Nanobody substitutions against a DUF4130 domain-containing protein

The target is a DUF4130 domain-containing protein, with the sequence: MIVYLYDGSFEGLLTAIYQAYYQKQKPDQILHQQEFEPSLFCQPFFIETDPVKFQKVYKAIAEKISTNALNNVFYAFLSETQGVGTLIYHYLRLGWQKGGEIDGHLSDQRVMEIQRLVQKVAGERHRMLGLLRFKELKGGLYYASFEPDYNIVALMAPHFTKRLSDQNWIIHDWKRKLAALYNRQEWLVTPLDPPKEVLLEENEGFFQDLWCQYFSSVAISGRINPRLQRQYMPVRYWRHLIEKGPENKKA

The starting binder is a nanobody, numbered sequentially along its chain like the target: EVQLLESGGGLVQPGGSLRLSCAASGRTFGILSMAWFRQAPGKERELVSEIGMFGDTKYADSVKGRFTISRDNSKNTLYLQMNSLKPEDTAVYYCNAKVEFGDDVYDYWGQGTLVTVSS

Backbone model:
Amino acid sequence: MIVYLYDGSFEGLLTAIYQAYYQKQKPDQILHQQEFEPSLFCQPFFIETDPVKFQKVYKAIAEKISTNALNNVFYAFLSETQGVGTLIYHYLRLGWQKGGEIDGHLSDQRVMEIQRLVQKVAGERHRMLGLLRFKELKGGLYYASFEPDYNIVALMAPHFTKRLSDQNWIIHDWKRKLAALYNRQEWLVTPLDPPKEVLLEENEGFFQDLWCQYFSSVAISGRINPRLQRQYMPVRYWRHLIEKGPENKKA
Amino acid sequence: EVQLLESGGGLVQPGGSLRLSCAASGRTFGILSMAWFRQAPGKERELVSEIGMFGDTKYADSVKGRFTISRDNSKNTLYLQMNSLKPEDTAVYYCNAKVEFGDDVYDYWGQGTLVTVSS
Repeated sequence: MIVYLYDGSFEGLLTAIYQAYYQKQKPDQILHQQEFEPSLFCQPFFIETDPVKFQKVYKAIAEKISTNALNNVFYAFLSETQGVGTLIYHYLRLGWQKGGEIDGHLSDQRVMEIQRLVQKVAGERHRMLGLLRFKELKGGLYYASFEPDYNIVALMAPHFTKRLSDQNWIIHDWKRKLAALYNRQEWLVTPLDPPKEVLLEENEGFFQDLWCQYFSSVAISGRINPRLQRQYMPVRYWRHLIEKGPENKKA
Repeated sequence: EVQLLESGGGLVQPGGSLRLSCAASGRTFGILSMAWFRQAPGKERELVSEIGMFGDTKYADSVKGRFTISRDNSKNTLYLQMNSLKPEDTAVYYCNAKVEFGDDVYDYWGQGTLVTVSS
């Protein structure tokens, strides 16, 4: 059994899919490296994330299948469901053969499973847009935290860039230690540990210091270190999908 | 189910140029890669150039810098631009497509087009 392992990023997943078409043996599974359990009969291959290979697959999905298929793959990935890398791989294999009509094949198990994951992710995003509670901190910073089942913080950001367009805000996924930050002009996603102090008022200075650190670090043009660039590069490509996708239409 | 139709072969002098075309028709979904192969008299068929489903290209060492493979997805047509032709480039050139149906991969071949490079 041939298993491709990726680093857990969307870019890493699409890089692994690229490699599946240039190897003698196709993988039986494409797994997040943290999902892999060593076995006597499994031969794992770690696929290093390559931005160029990622971009080629990304473009090919949109052009050879559809932008809807690309959105479905992205939402399914954000579900973080065990084995989703393998499911996406098989869905795309069908997609290359069906083209833009793939999502009309509703009786196909691969299409059904992808659609089910998309609906779960989109449903949680929709509910959290109404349930998320912001607290205003000193200096006009709005802070909200939550623990969603799915990786939806980036999917929620465009809504609040419009609803709270004149405010600085942070939306913090404590489960994933991941936050979306908005500075009244643009938003970004970054790793962020939950604060140690549970009392809201005692954490205001902490959040303001983190805010300045992250935006000063990102705002330094042409000097973004490679680690920060890797953290923001996925959002740059995702940002177009997120901001232009069907979930961000007001109707 | 995929049909490949080659054109553009002929007689050319050393140093000349030639452009081969291969039109794909029929069921053209599922094409993983397309390639040019050639077979000179008394020799085995060899890969000349290949373009993958994501646009990556490969070239045999003997043609690097002289030949260029390209694909027009809107016309389902593969091209091979051959420049600085040499007598050793004389061969029958074959178009190849690898196509995925379900879980299987099939090779489809054209009939070939003759390229002759001589004074």

All structures and binding outcomes here are computed predictions, not measurements.

The first step puts glutamate in place of Phe54 in the binder's CDR2 loop. This ring lies against the target's Tyr18, Tyr21, Tyr22, Lys56, Val57, Ala60 and Trp96. The predicted interaction with the target suffers badly. No reliable pose emerges, probably because a carboxylate is costly to bury among aromatic and aliphatic side chains. Phe54 stays.

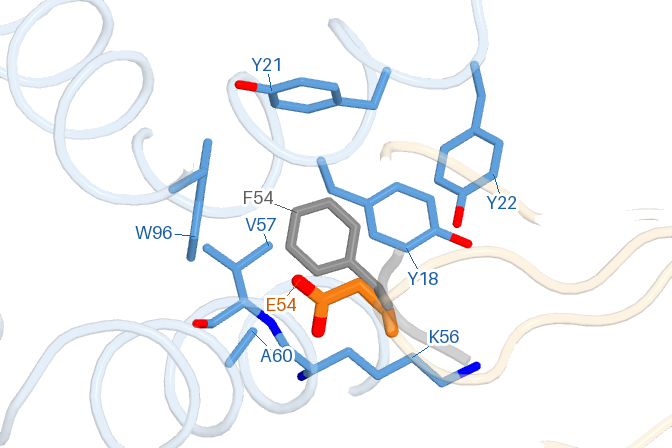
Glutamate in place of Phe54, overlaid on the earlier pose near the target's Tyr18, Tyr21, Tyr22 and Trp96, with the old side chain gray, the new one orange and target residues blue. The close-ups each come from a single predicted structure, whose polar contacts are dashed; the description keeps to bonds found in a majority of the models.

The next step combines tyrosine in place of Phe54 with asparagine in place of Arg27, a CDR1 residue that only grazes the target's Gln97. Predicted affinity falls steeply, and both substitutions are dropped. The binder cannot be placed with confidence. The pocket may have no room for an added hydroxyl, though the effect of Asn27 cannot be separated out.

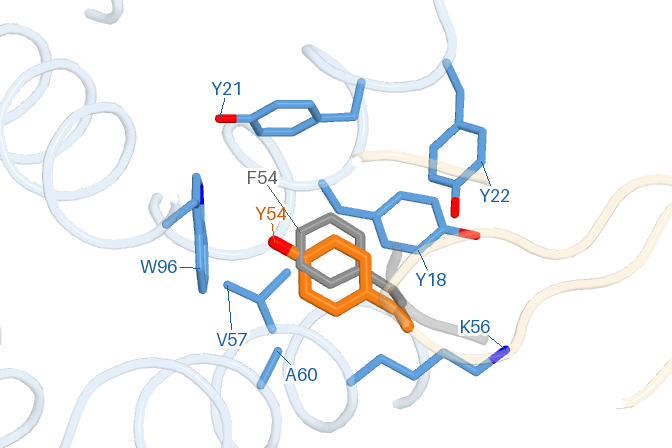
Tyrosine in place of Phe54, overlaid on the earlier pose near the target's Tyr18, Tyr21, Tyr22 and Trp96.

Glutamate now goes in place of Gly55, a CDR2 residue with no consistent target contact. This substitution is expected to raise affinity, and it enters the parent sequence. Glu55 just brushes the target's Lys64. Attraction to nearby lysines may help, although so light a contact is an incomplete explanation.

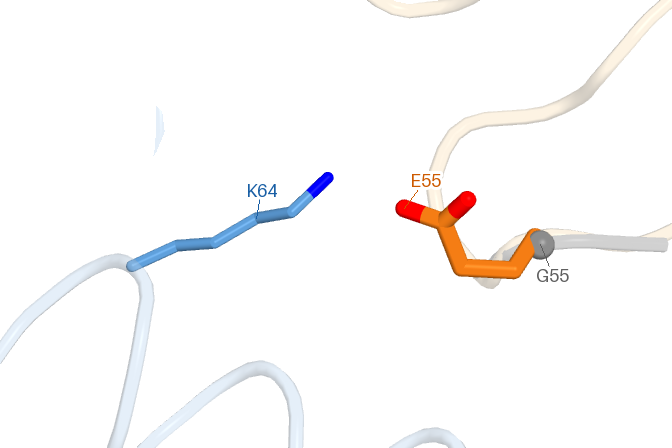
Glutamate in place of Gly55, with the target's Lys64.

Serine is tried in place of Asp56, also in CDR2. The aspartate rests against the target's Tyr18, hydrogen bonds to it, and forms a salt bridge with the target's Lys56. According to the prediction, the variant binds far worse than the parent sequence. It has no dependable pose, plausibly because serine offers neither the reach nor the charge of aspartate. Asp56 stays.

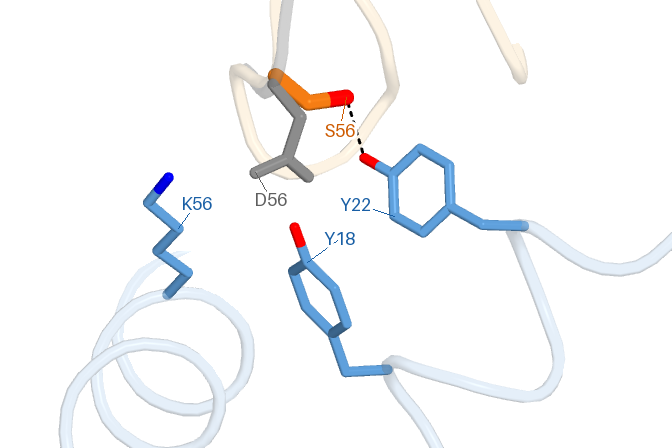
Serine in place of Asp56, with the target's Tyr18, Tyr22 and Lys56.

Asparagine in place of Asp56 alters the same contacts with the target's Tyr18 and Lys56. The modelled interaction suffers severely, and the substitution is discarded. The pose is again uncertain. Asparagine nearly matches aspartate in shape and can still hydrogen bond, which suggests that the charged carboxylate itself matters.

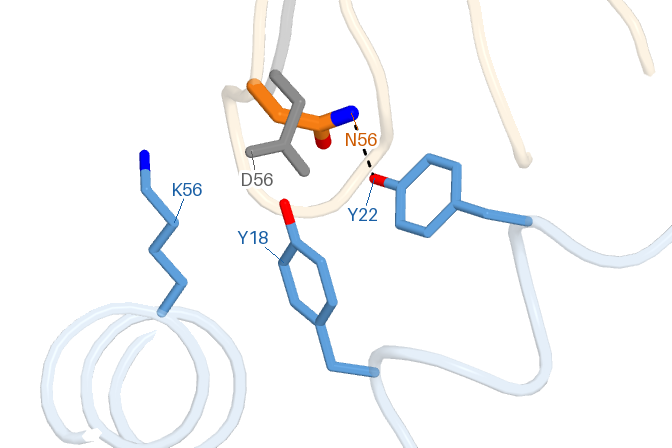
Asparagine in place of Asp56, with the target's Tyr18, Tyr22 and Lys56.

The next substitution is valine in place of Met53 in CDR2. The methionine touches the target's Tyr21 and Trp96, and its backbone hydrogen bonds to the target's Lys64. Computed affinity decreases sharply, so Met53 remains. Valine keeps only the contact with Tyr21 and is probably too short to span the gap to Trp96.

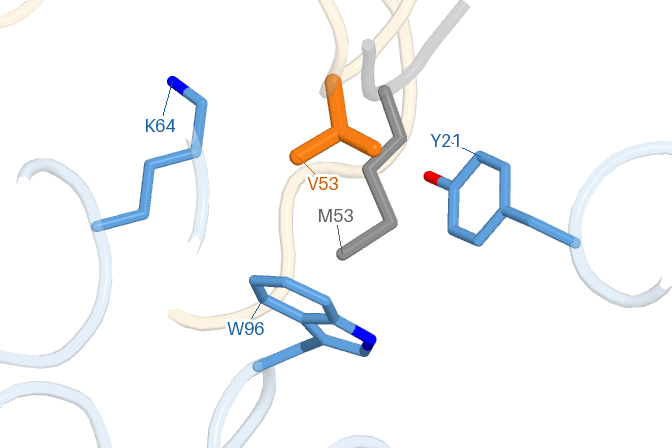
Valine in place of Met53, with the target's Tyr21, Lys64 and Trp96.

Isoleucine then goes in place of Met53, the binder residue lying against the target's Tyr21 and Trp96. This is expected to leave affinity about intact, and the parent sequence is unchanged. Isoleucine reaches both rings and touches the target's Lys64. The backbone hydrogen bond is lost, while the binder's Glu55 gains a salt bridge to Lys64. Since valine and isoleucine are both beta-branched, hydrophobic reach seems to be what separates them.

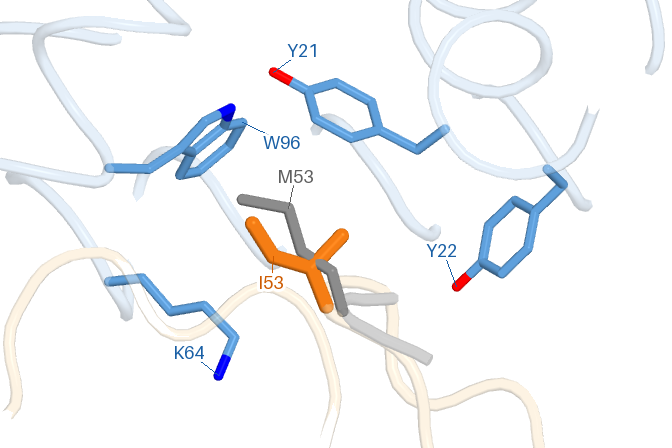
Isoleucine in place of Met53, with the target's Tyr21, Tyr22, Lys64 and Trp96.

One step pairs tyrosine in place of Met53 with leucine in place of Phe54. The old residues share the target's Tyr21 and Trp96, and Phe54 also meets its Tyr18, Lys56, Val57 and Ala60. The variant is predicted to bind much worse than the parent sequence and is set aside. No convincing complex forms. Leucine may fill the pocket less well than a flat ring, or Tyr53 may fit poorly, and this step cannot tell which.

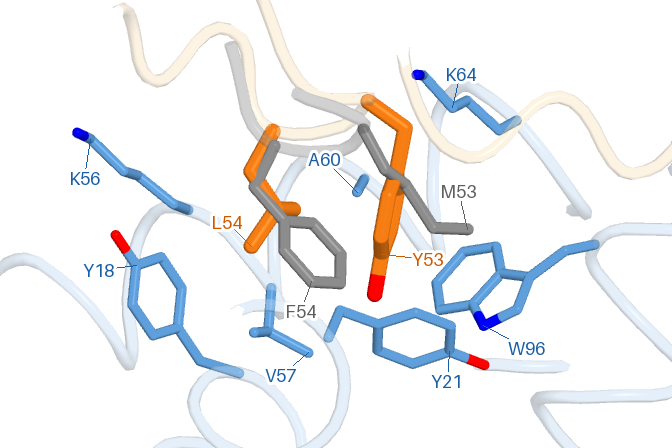
Tyrosine in place of Met53 and leucine in place of Phe54, overlaid on the earlier pose near the target's Tyr18, Tyr21, Lys64 and Trp96.

In CDR3, arginine goes in place of Asp103, which forms a salt bridge with the target's Arg93. The predicted interaction suffers, and Asp103 is kept. Arg103 finds no lasting partner. The charge reversal removes an ion pair, and the two arginines probably repel each other.

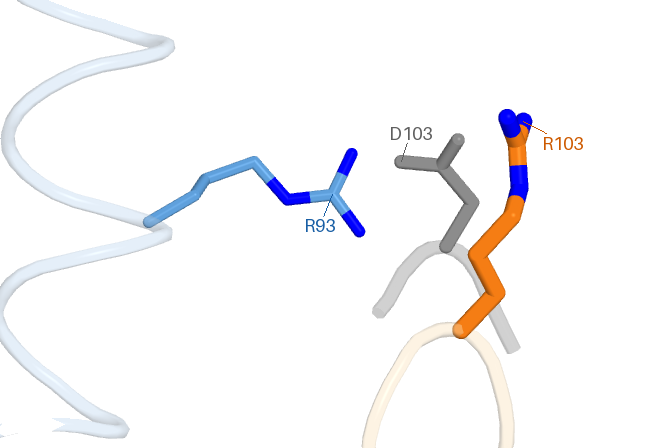
Arginine in place of Asp103, with the target's Arg93.

Aspartate is tried in place of the binder's Glu55, which lightly touches the target's Lys64. Predicted affinity is roughly maintained, and Glu55 stays in the parent sequence. Asp55 sits near the like charge of the target's Glu63 at no evident net cost. Either acid appears acceptable here.

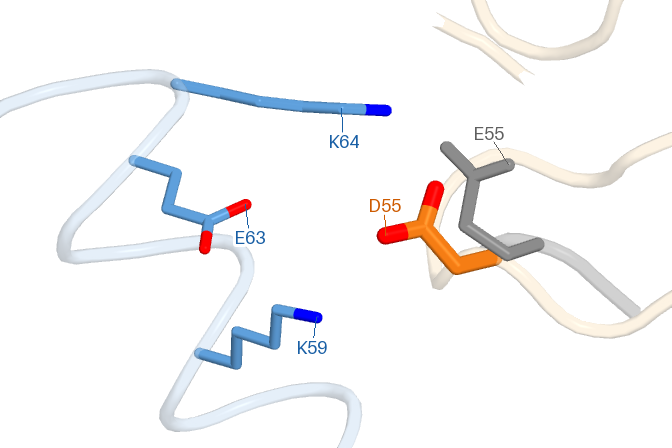
Aspartate in place of Glu55, with the target's Lys59, Glu63 and Lys64.

The following step has threonine in place of Arg27, which skims the target's Gln97, and arginine in place of Phe54, the binder's ring in the hydrophobic pocket. The pair is expected to lower affinity greatly and is not kept. No trustworthy pose results. Burying a positive charge near the target's Lys56 is a likely cause, though Thr27 is not tested alone.

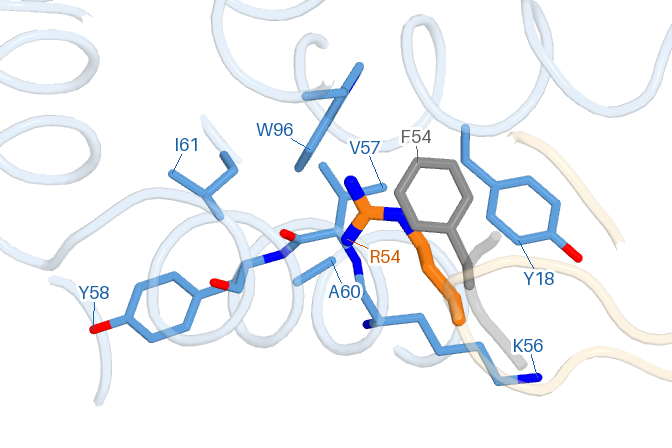
Arginine in place of Phe54, overlaid on the earlier pose near the target's Tyr18, Lys56, Val57, Ala60 and Trp96.

Valine in place of Asp56 comes together with threonine in place of Glu100 in CDR3. Asp56 engages the target's Tyr18 and Lys56, while Glu100 forms salt bridges with its Lys26 and Arg93. According to the prediction, the variant binds far more weakly than the parent sequence, so both acids remain. Its placement is unresolved. Losing ion pairs in two loops could explain this, with neither loss isolated.

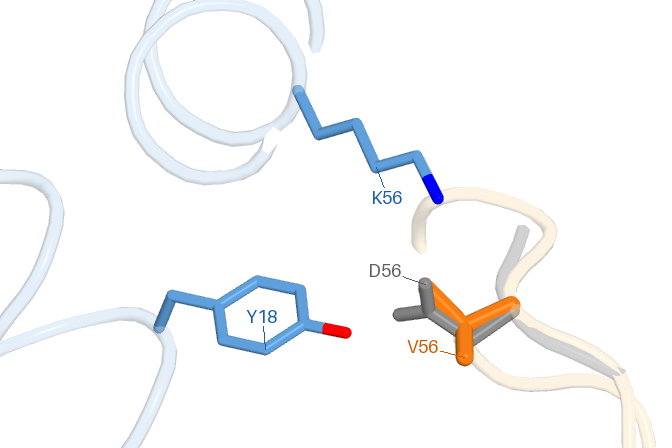
Valine in place of Asp56, overlaid on the earlier pose near the target's Tyr18 and Lys56.

Phenylalanine goes in place of Met53, which contacts the target's Tyr21, Trp96 and Lys64. The modelled interaction benefits, and Phe53 joins Glu55 in the parent sequence. The ring lies against all three residues and adds the target's Tyr22. The backbones of the binder's Phe53 and Phe54 now hydrogen bond to Tyr22, and that of its Ile31 to Tyr21. Glu55 pairs with the target's Lys59.

Some contacts go: the backbone hydrogen bonds from the binder's Gly30, Met53 and Gly102 to the target's Trp96, Lys64 and Gln97 respectively, and the salt bridge from Glu100 to Arg93. Fuller packing among the aromatic rings seems to outweigh these losses.

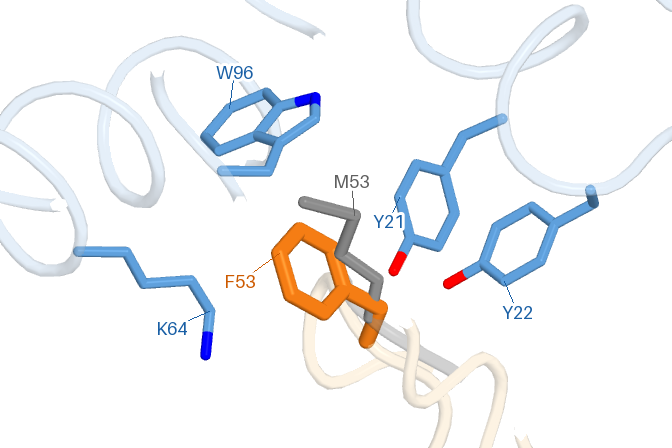
Phenylalanine in place of Met53, with the target's Tyr21, Tyr22, Lys64 and Trp96.

Next come asparagine in place of Gly52, a CDR2 residue that grazes the target's Tyr22, and histidine in place of Phe54, which fills the pocket beside it. Computed affinity drops steeply, and neither substitution is retained. The model settles on no firm pose. Histidine's smaller, more polar ring probably suits the pocket poorly, although Asn52 may contribute.

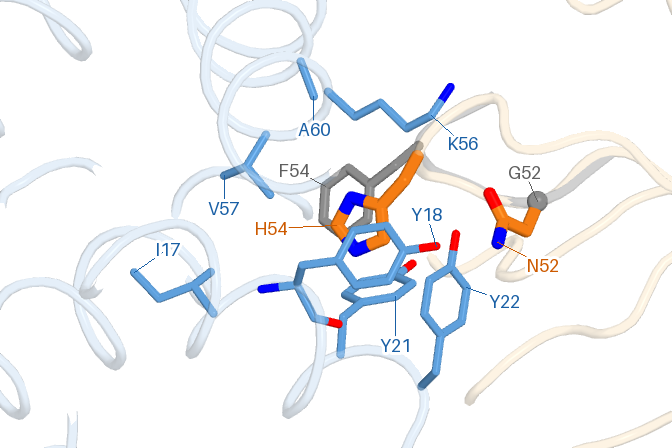
Asparagine in place of Gly52 and histidine in place of Phe54, overlaid on the earlier pose near the target's Tyr18, Tyr21 and Tyr22.

Another step combines phenylalanine in place of Leu32 in CDR1 with threonine in place of Asp56. Leu32 rests on the target's Tyr21, and Asp56 now hydrogen bonds to its Tyr18 and Tyr22 and touches its Lys56. These substitutions are expected to lower affinity severely and are discarded. The pose is unreliable. Losing the carboxylate could suffice, judging by the serine and asparagine variants, so little is learned about Phe32.

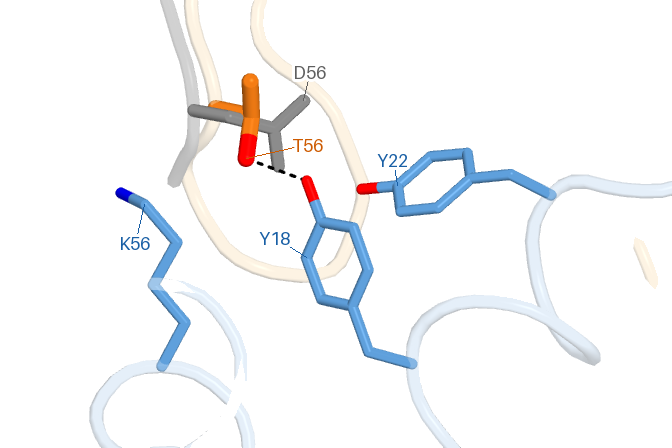
Threonine in place of Asp56, with the target's Tyr18, Tyr22 and Lys56.

Serine goes in place of Val105, a CDR3 residue with no regular target contact. The variant is predicted to bind far worse than the parent sequence, so Val105 stays. Ser105 makes no regular contact either. The binder's Ile31 loses its hydrogen bond to the target's Tyr21, and its Phe101 meets the target's Gln97. Glu55 shifts away from the target's Lys59 and Glu63 to pair with Lys64. These changes do not readily explain so large an effect, but valine may help hold the loop in shape.

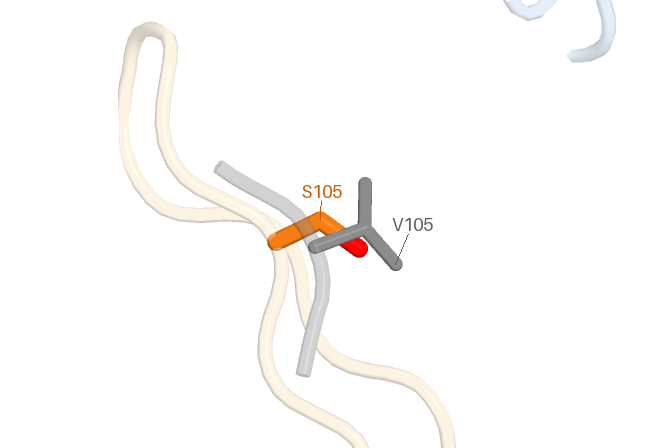
Serine in place of Val105, with the old binder overlaid on the new pose and no target residue near enough to draw.

Within CDR2, phenylalanine goes in place of Gly52 and glutamate in place of Thr57. Gly52 only skims the target's Tyr22, and Thr57 has no consistent contact. The predicted interaction benefits, and both substitutions are carried forward. Phe52 lies against Tyr22, while Glu57 finds no steady partner. The binder's Asp56 regains its salt bridge with the target's Lys56 and gives up its hydrogen bond to Tyr22. Added ring packing and added negative charge are both plausible causes, and neither is tested alone.

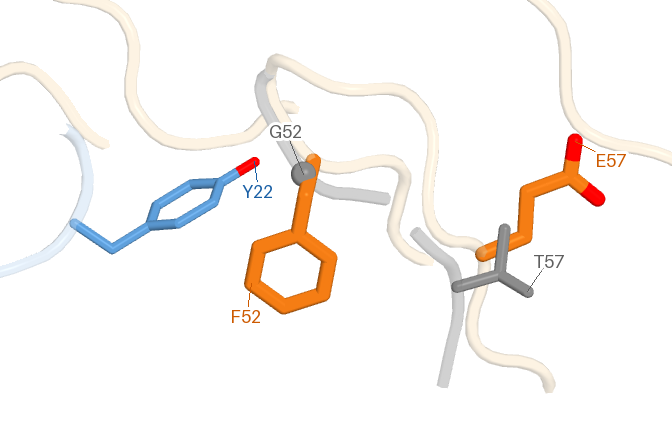
Phenylalanine in place of Gly52 and glutamate in place of Thr57, with the target's Tyr22.

The best design overall carries Phe52, Phe53, Glu55 and Glu57, all in CDR2. It has a confidently modelled interface and is predicted to bind far better than the starting nanobody.

Its sequence is: EVQLLESGGGLVQPGGSLRLSCAASGRTFGILSMAWFRQAPGKERELVSEIFFFEDEKYADSVKGRFTISRDNSKNTLYLQMNSLKPEDTAVYYCNAKVEFGDDVYDYWGQGTLVTVSS

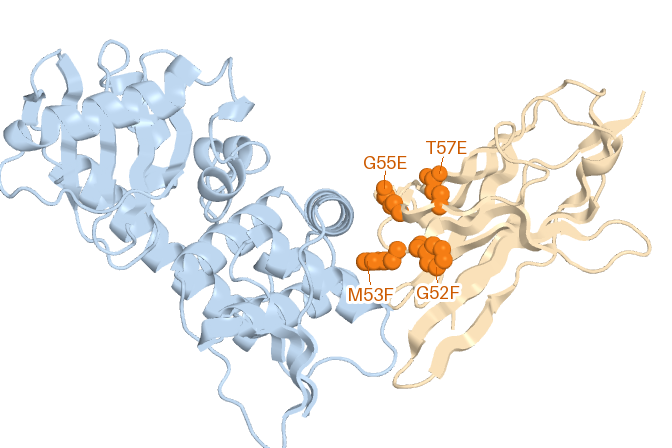
The whole final complex, with the target pale blue, the binder pale orange and the side chains that differ from the start as orange spheres.

The predictions favor a binder that covers the target's helical patch of Tyr18, Tyr21, Tyr22, Val57, Ala60 and Trp96 with hydrophobic rings. Phenylalanine at binder position 54 is central: every variant replacing it is predicted to bind far worse, although only glutamate is tried alone. Position 53 favors a large hydrophobic side chain, with phenylalanine ahead of methionine and isoleucine, and valine well behind. Phe52 and Leu32 extend the cover over the target's tyrosines, though their individual worth is unknown.

Around this core, the predictions favor acids facing the target's basic residues. Binder position 56 calls for aspartate, beside the target's Tyr18 and Lys56, while position 55 accepts either acid. The binder's Glu100 pairs with the target's Lys26, and aspartate is preferred to arginine at 103, although its salt bridge is absent from the final model. The changes to avoid are charged or polar groups at 54, a neutral residue at 56, a short side chain at 53, a charge reversal at 103, and serine in place of Val105, a residue that appears to matter without steadily touching the target.